Designing a nanobody against YoeB

The surface our binder covers is mostly helical, with a few loop residues alongside, and it mixes aromatic, aliphatic and charged side chains. It belongs to the putative mRNA interferase YoeB from Fusobacterium, and our sequence may be a single domain of that protein.

Here is the target: MKDGILWHPKAWNEYSKWIIDRNIAIAKKIVELTKDISKNGLLTGLGKPERLKHYKKAIYSRRITDEHRLVYDVFDDTVRILSCEGHYKDKNFDEY

And here is the starting nanobody, which has no reliably modelled position on it: EVQLVESGGGLVQAGGSLRLSCVASGIGASIYPMAWYRQPPGNERDWVATILGGSTLYADSVKGRFTVSRDNAKNTLYLQMNSLEPEDTATYYCWDVLSDIWGQGTLVTVSS

Every structure and binding outcome here comes from computation, and none from measurement. Residues are numbered sequentially along each chain, without an antibody numbering scheme. Each trial edits the best binder so far, the incumbent, and is compared with it.

Trial 1. We begin in CDR2 with p.Thr56Val and p.Leu57Pro, and predicted affinity is lower. Valine removes a hydroxyl and proline stiffens the backbone, but neither design settles convincingly on the target, so we have no contacts to explain the result. The starting design remains the incumbent.

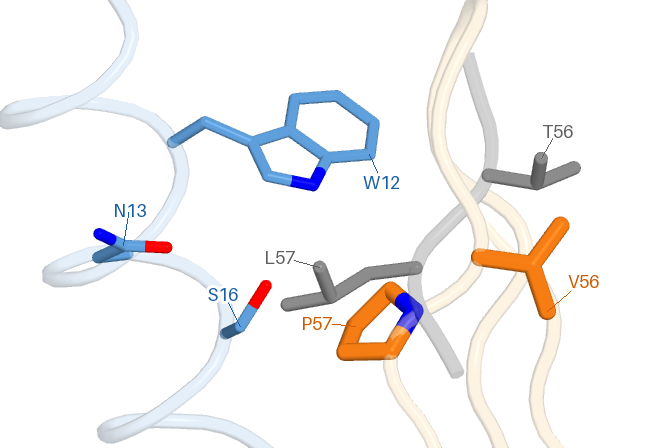
The p.Thr56Val and p.Leu57Pro edits near target Trp12, Asn13 and Ser16, with old side chains in gray, new ones in orange and target residues in blue. Dashes in these pictures mark polar contacts in a single prediction; the description keeps to bonds found in a majority of the models.

Trial 2. Next come p.Ser55Tyr and p.Leu57Gly, also in CDR2, and the design is predicted to bind far better. We now have a defined interface. Tyr55 lies against target Leu6, Trp7 and Trp12 and hydrogen-bonds to the Trp7 backbone, while Gly57 only grazes Trp12. The ring may suit this nonpolar patch, or removing leucine may let the loop settle; we cannot divide the credit. Both edits carry forward.

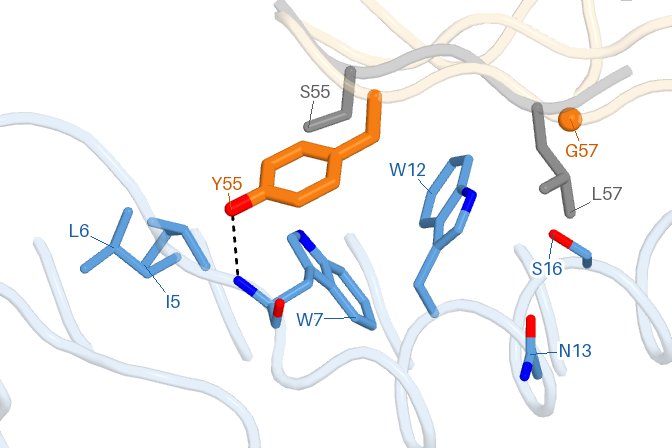
The p.Ser55Tyr and p.Leu57Gly edits with target Leu6, Trp7, Trp12 and Ser16.

Trial 3. The edit p.Tyr55Glu is predicted to be damaging. Glutamate still touches target Trp7 and Trp12, but loses Leu6 and the backbone hydrogen bond. A carboxylate is costly to pull out of water, and plausibly gains little in return among tryptophans.

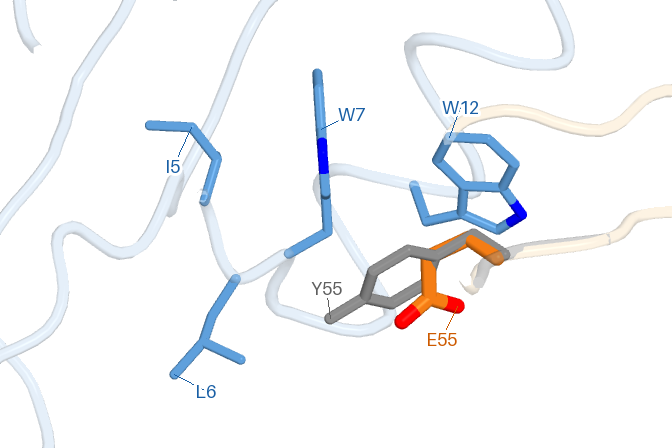
The p.Tyr55Glu edit with target Leu6, Trp7 and Trp12.

Trial 4. With p.Tyr55Leu and p.Thr56Arg, the predicted effect is strongly negative. Leucine gives up target Leu6 and the bond to Trp7, and arginine loses the backbone hydrogen bond that Thr56 makes to target Trp12. Despite some gains elsewhere, binder Pro33, Val97 and Asp100 leave target Tyr15, Ile19 and Ile24, respectively. The pair seems to disturb the fit well beyond CDR2.

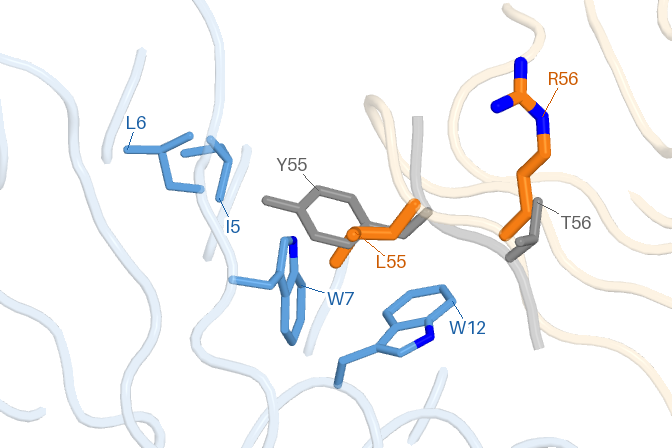
The p.Tyr55Leu and p.Thr56Arg edits with target Leu6, Trp7 and Trp12.

Trial 5. For p.Thr56Pro, predicted affinity is lower. The backbone hydrogen bond to target Trp12 survives, so the contacts offer no explanation. Proline may restrict the shape of the loop.

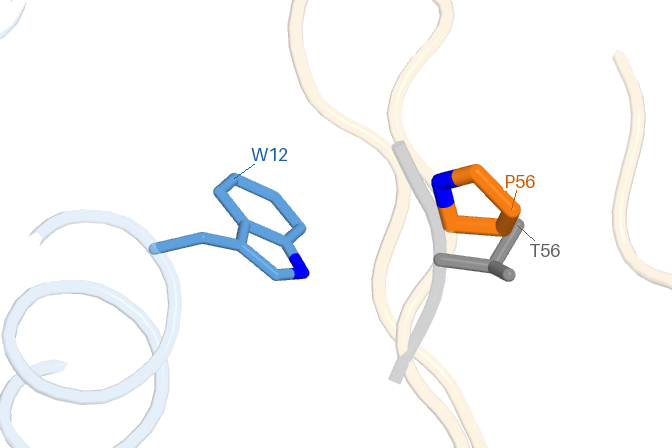
The p.Thr56Pro edit beside target Trp12.

Trial 6. Still in CDR2, p.Leu52Met is predicted to be advantageous. Leucine touches target Trp12 and Tyr15; methionine keeps both and reaches Trp7. Its longer, flexible chain and polarizable sulfur probably fit well among these rings. Binder Tyr37, in the framework, also gains a hydrogen bond to the backbone of target Ile20. This becomes the incumbent.

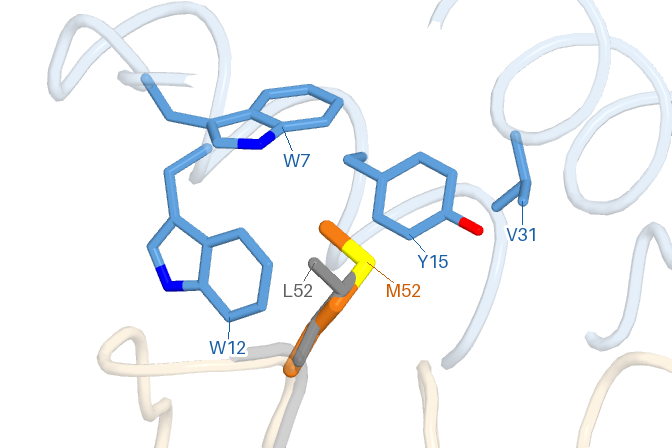
The p.Leu52Met edit with target Trp7, Trp12, Tyr15 and Val31.

Trial 7. In CDR3, p.Val97Ile is predicted to bind worse. Either side chain meets target Ile19, but binder Tyr37 now loses its bond to Ile20, and binder Thr50 leaves target Trp12 and Ile19. The extra carbon may nudge the surfaces apart.

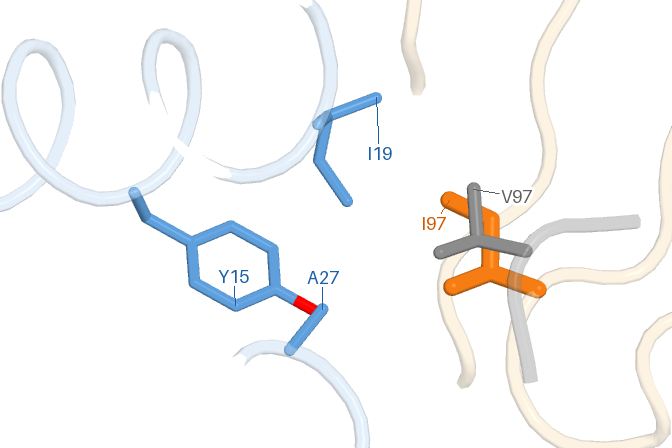
The p.Val97Ile edit with target Tyr15, Ile19 and Ala27.

Trial 8. Turning to CDR1, the predicted effect of p.Pro33Thr is negative. Threonine touches target Tyr15 and Val31, as proline does. However, binder Tyr32 leaves target Lys35, binder Thr50 leaves Trp12, and that Tyr37 bond disappears. A branched, polar side chain may sit awkwardly here.

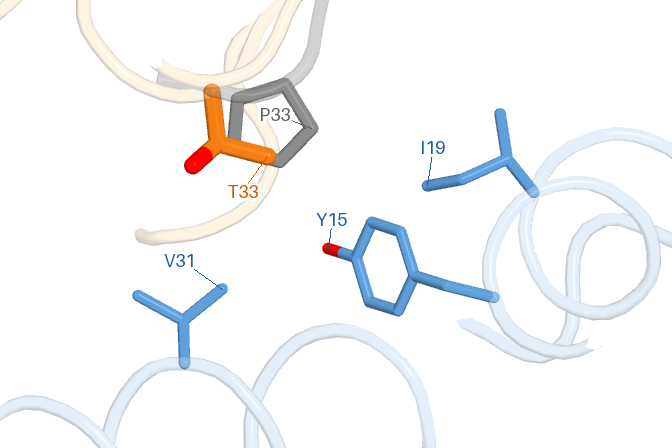
The p.Pro33Thr edit with target Tyr15, Ile19 and Val31.

Trial 9. At the same position we try p.Pro33Ala, and predicted affinity is higher. Alanine keeps target Val31 and gives up Tyr15. Binder Met52 now extends to target Val31 and Thr34, and binder Val97 reaches Ala27, although binder Tyr37, Thr50 and Trp95 each lose an interaction. The smaller residue appears to make room for its neighbors, and it joins the incumbent.

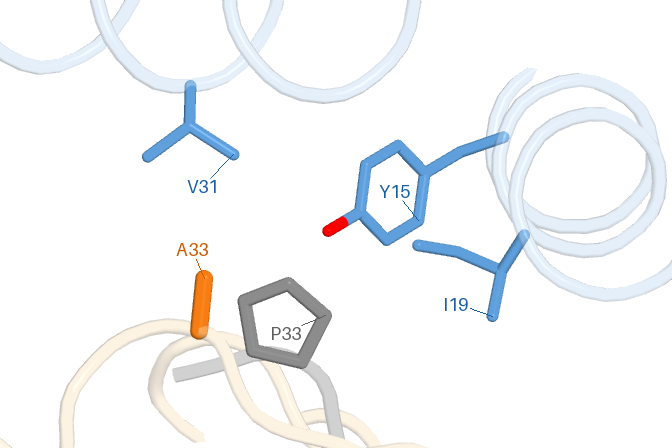
The p.Pro33Ala edit with target Tyr15, Ile19 and Val31.

Trial 10. On its own, p.Tyr55Leu is predicted to be damaging. Leucine holds target Trp7 and Trp12 without Leu6 or the hydrogen bond, and binder Met52 withdraws from target Val31 and Thr34. Being nonpolar is apparently not enough; leucine's branched shape may fit poorly against the rings.

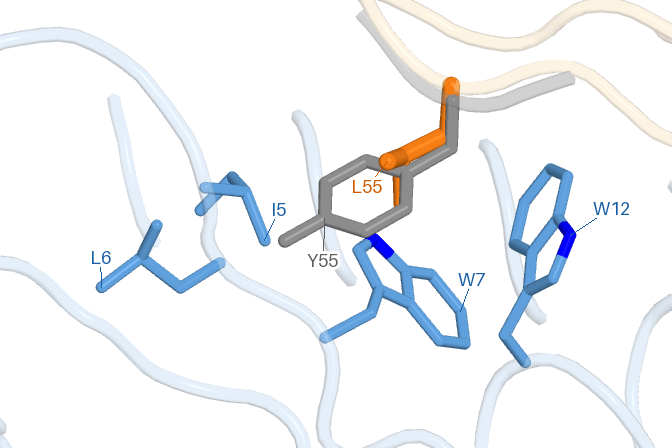
The p.Tyr55Leu edit with target Leu6, Trp7 and Trp12.

Trial 11. With p.Thr50Tyr in CDR2, predicted affinity is much lower. Threonine simply rests against target Trp12, whereas tyrosine hydrogen-bonds to Trp12 and Ser16 and also touches Tyr15 and Ile19. Yet binder Met52 loses target Thr34, and binder Trp95 loses Ile19. The ring may crowd a space that is already well filled, so a richer set of contacts can mislead us.

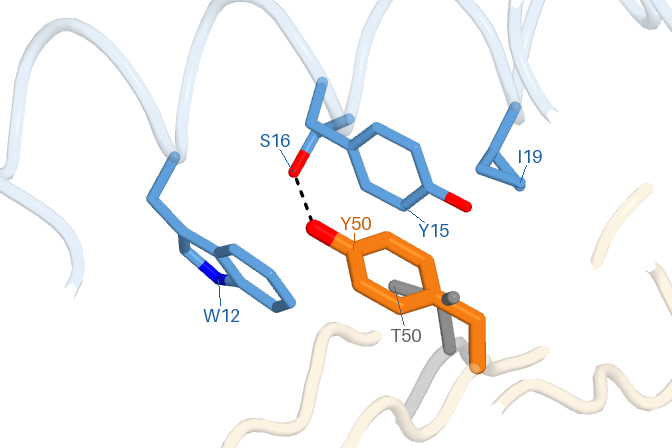
The p.Thr50Tyr edit with target Trp12, Tyr15, Ser16 and Ile19.

Trial 12. The edit p.Ala33Gly is predicted to bind far worse. Without the methyl group, this position loses target Val31, and binder Met52 lets go of Val31 and Thr34. Glycine probably leaves a gap and loosens CDR1. Together with proline and threonine, it suggests a narrow size preference.

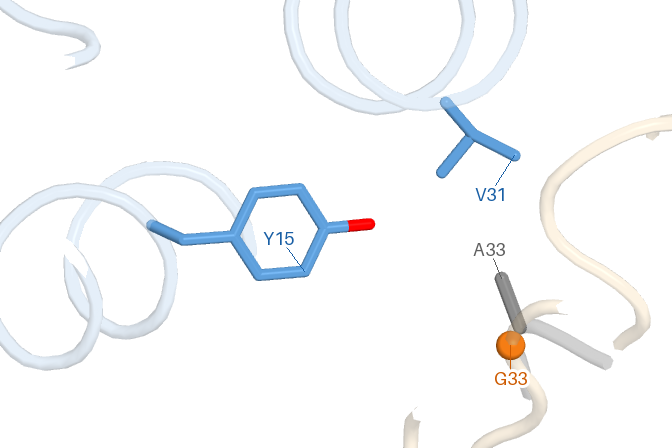
The p.Ala33Gly edit with target Tyr15 and Val31.

Trial 13. We combine p.Ala35Leu in CDR1 with p.Gly57Thr, and the predicted effect is negative. Leu35 presses against target Ile19, which alanine only skims, and Thr57 adds hydrogen bonds to target Trp12 and Ser16. Meanwhile binder Tyr37 loses a hydrogen bond to the Ile19 backbone, and binder Met52 loses target Thr34. Added bulk may shift the fit, though either edit could be responsible.

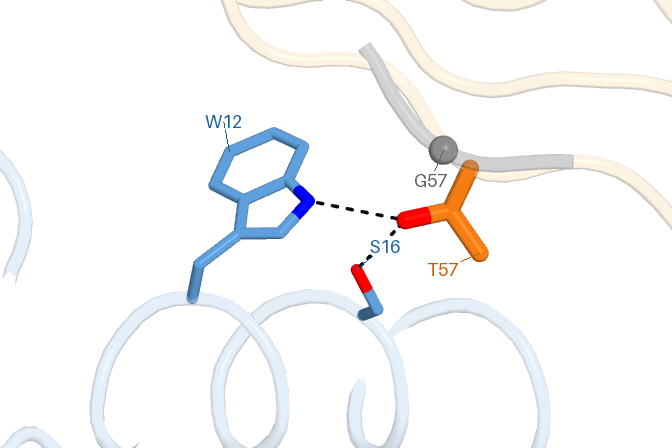
The p.Gly57Thr edit with target Trp12 and Ser16.

Trial 14. Together, p.Tyr32Asp in CDR1 and p.Leu98Gly in CDR3 are predicted to be tolerated, with little change. Both original side chains lie against target Val31 and Lys35, and Leu98 makes a backbone hydrogen bond to target Lys28. Aspartate finds no lasting partner and glycine only brushes Lys28 and Val31, while binder Val97 regains target Ile19. This edge seems forgiving, but the incumbent stays.

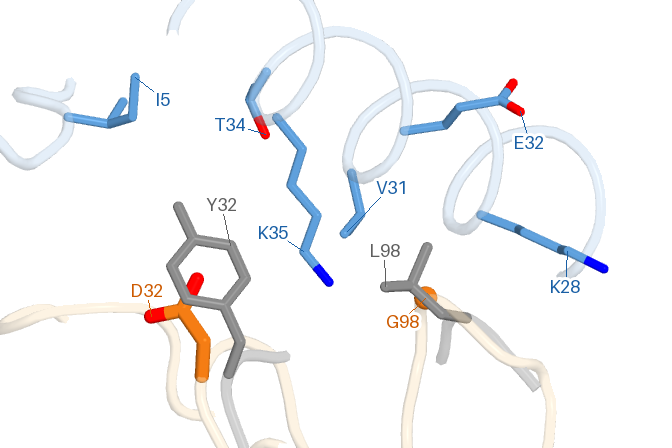
The p.Tyr32Asp and p.Leu98Gly edits with target Lys28, Val31, Glu32 and Lys35.

Trial 15. In CDR3, p.Trp95Ala is predicted to be severely damaging. Tryptophan covers target Ile19 and Ile24; alanine holds neither, and the nanobody docks differently. I infer that the broad ring anchors the binder on these nonpolar side chains.

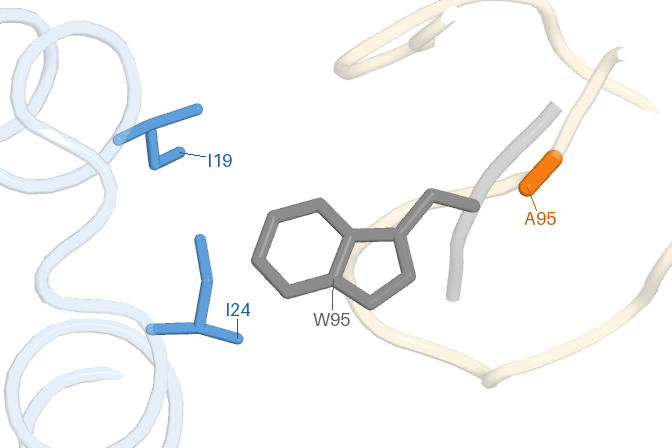
The p.Trp95Ala edit with target Ile19 and Ile24.

Trial 16. After p.Gly57Phe, predicted affinity is essentially unchanged. Where glycine hardly meets the target, phenylalanine lies along Trp12, Ser16 and Ile20. Binder Thr50 and Val97 gain contacts too, but binder Tyr32 and Met52 lose target Val31, and Met52 also loses Thr34. The gains and losses may cancel, and we keep glycine.

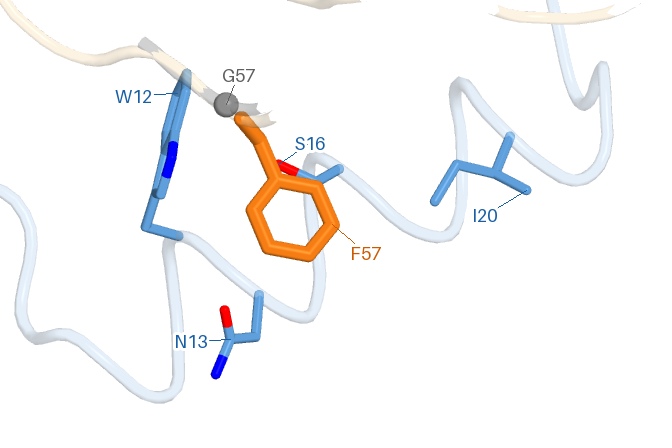
The p.Gly57Phe edit with target Trp12, Ser16 and Ile20.

Trial 17. The predicted effect of p.Tyr55Ala is about neutral. Alanine retains only target Trp12, giving up Leu6, Trp7 and the hydrogen bond. Those losses alone therefore cannot explain the results with glutamate and leucine; an ill-fitting side chain may cost more here than a small one. Tyrosine stays in the incumbent.

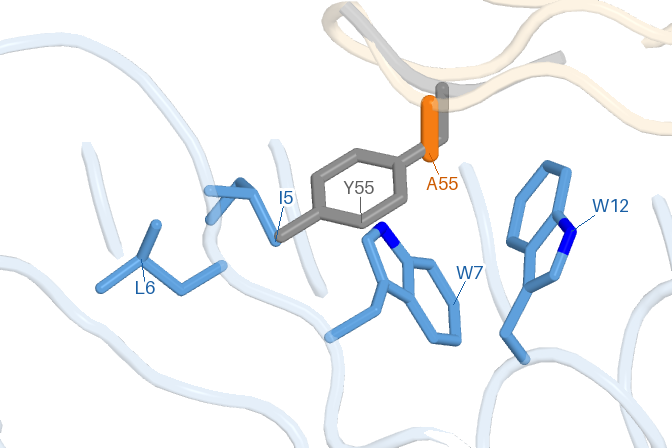
The p.Tyr55Ala edit with target Leu6, Trp7 and Trp12.

Trial 18. With p.Thr56Ile and p.Leu98Ile, the design is predicted to bind about as well as the incumbent. Ile56 loses the backbone hydrogen bond to target Trp12. Ile98 keeps target Val31 and the bond to Lys28, but leaves Lys35. Neither lost interaction looks essential, and neither edit is kept.

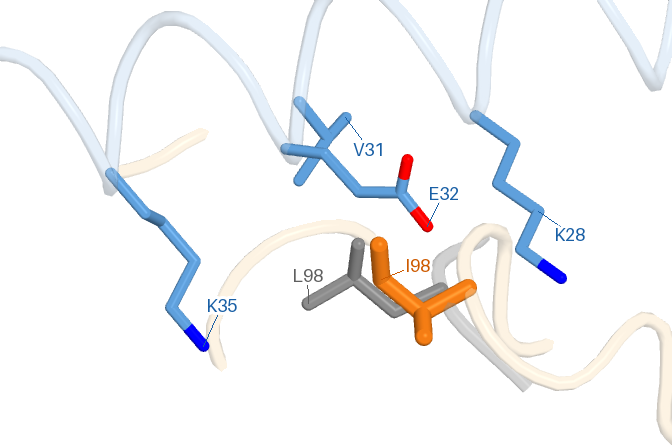
The p.Leu98Ile edit with target Lys28, Val31, Glu32 and Lys35.

The best design overall is the one from trial 9, carrying p.Pro33Ala, p.Leu52Met, p.Ser55Tyr and p.Leu57Gly. Its interface is confidently modelled, and it is predicted to bind far better than the start.

Its sequence is: EVQLVESGGGLVQAGGSLRLSCVASGIGASIYAMAWYRQPPGNERDWVATIMGGYTGYADSVKGRFTVSRDNAKNTLYLQMNSLEPEDTATYYCWDVLSDIWGQGTLVTVSS

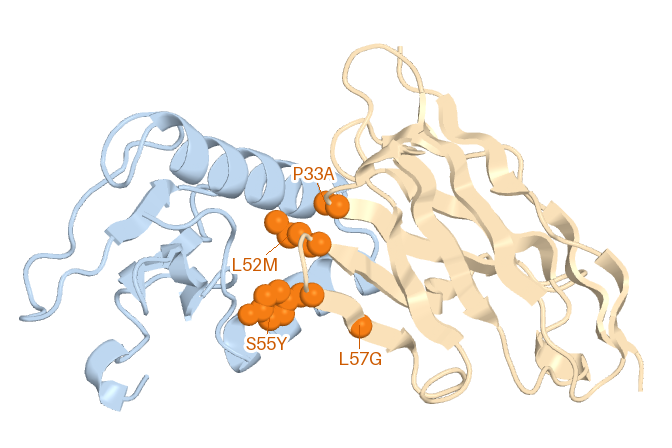
The final complex, with the target in pale blue, the binder in pale orange and side chains that differ from the start as orange spheres.

So what does this target want? The predictions favor well-fitted nonpolar side chains at the heart of the interface. Binder Trp95 supplies a broad ring over target Ile19 and Ile24, with framework Tyr37 and Trp47 nearby at the Ile19 backbone and Ile20. Flexible Met52 stretches from target Trp7, Trp12 and Tyr15 to Val31 and Thr34, and small Ala33 sits against Val31. Binder positions 50 and 97 do better with compact threonine and valine than with the larger residues tried.

The predictions allow more freedom elsewhere in the binder: tyrosine or alanine at 55, glycine or phenylalanine at 57, and some paired changes at 32, 56 and 98. They advise against glutamate or leucine at 55, proline at 56, glycine or threonine at 33, and above all against reducing Trp95 to alanine or crowding position 50 with tyrosine. They favor a side chain that fills its own space and leaves its neighbors seated.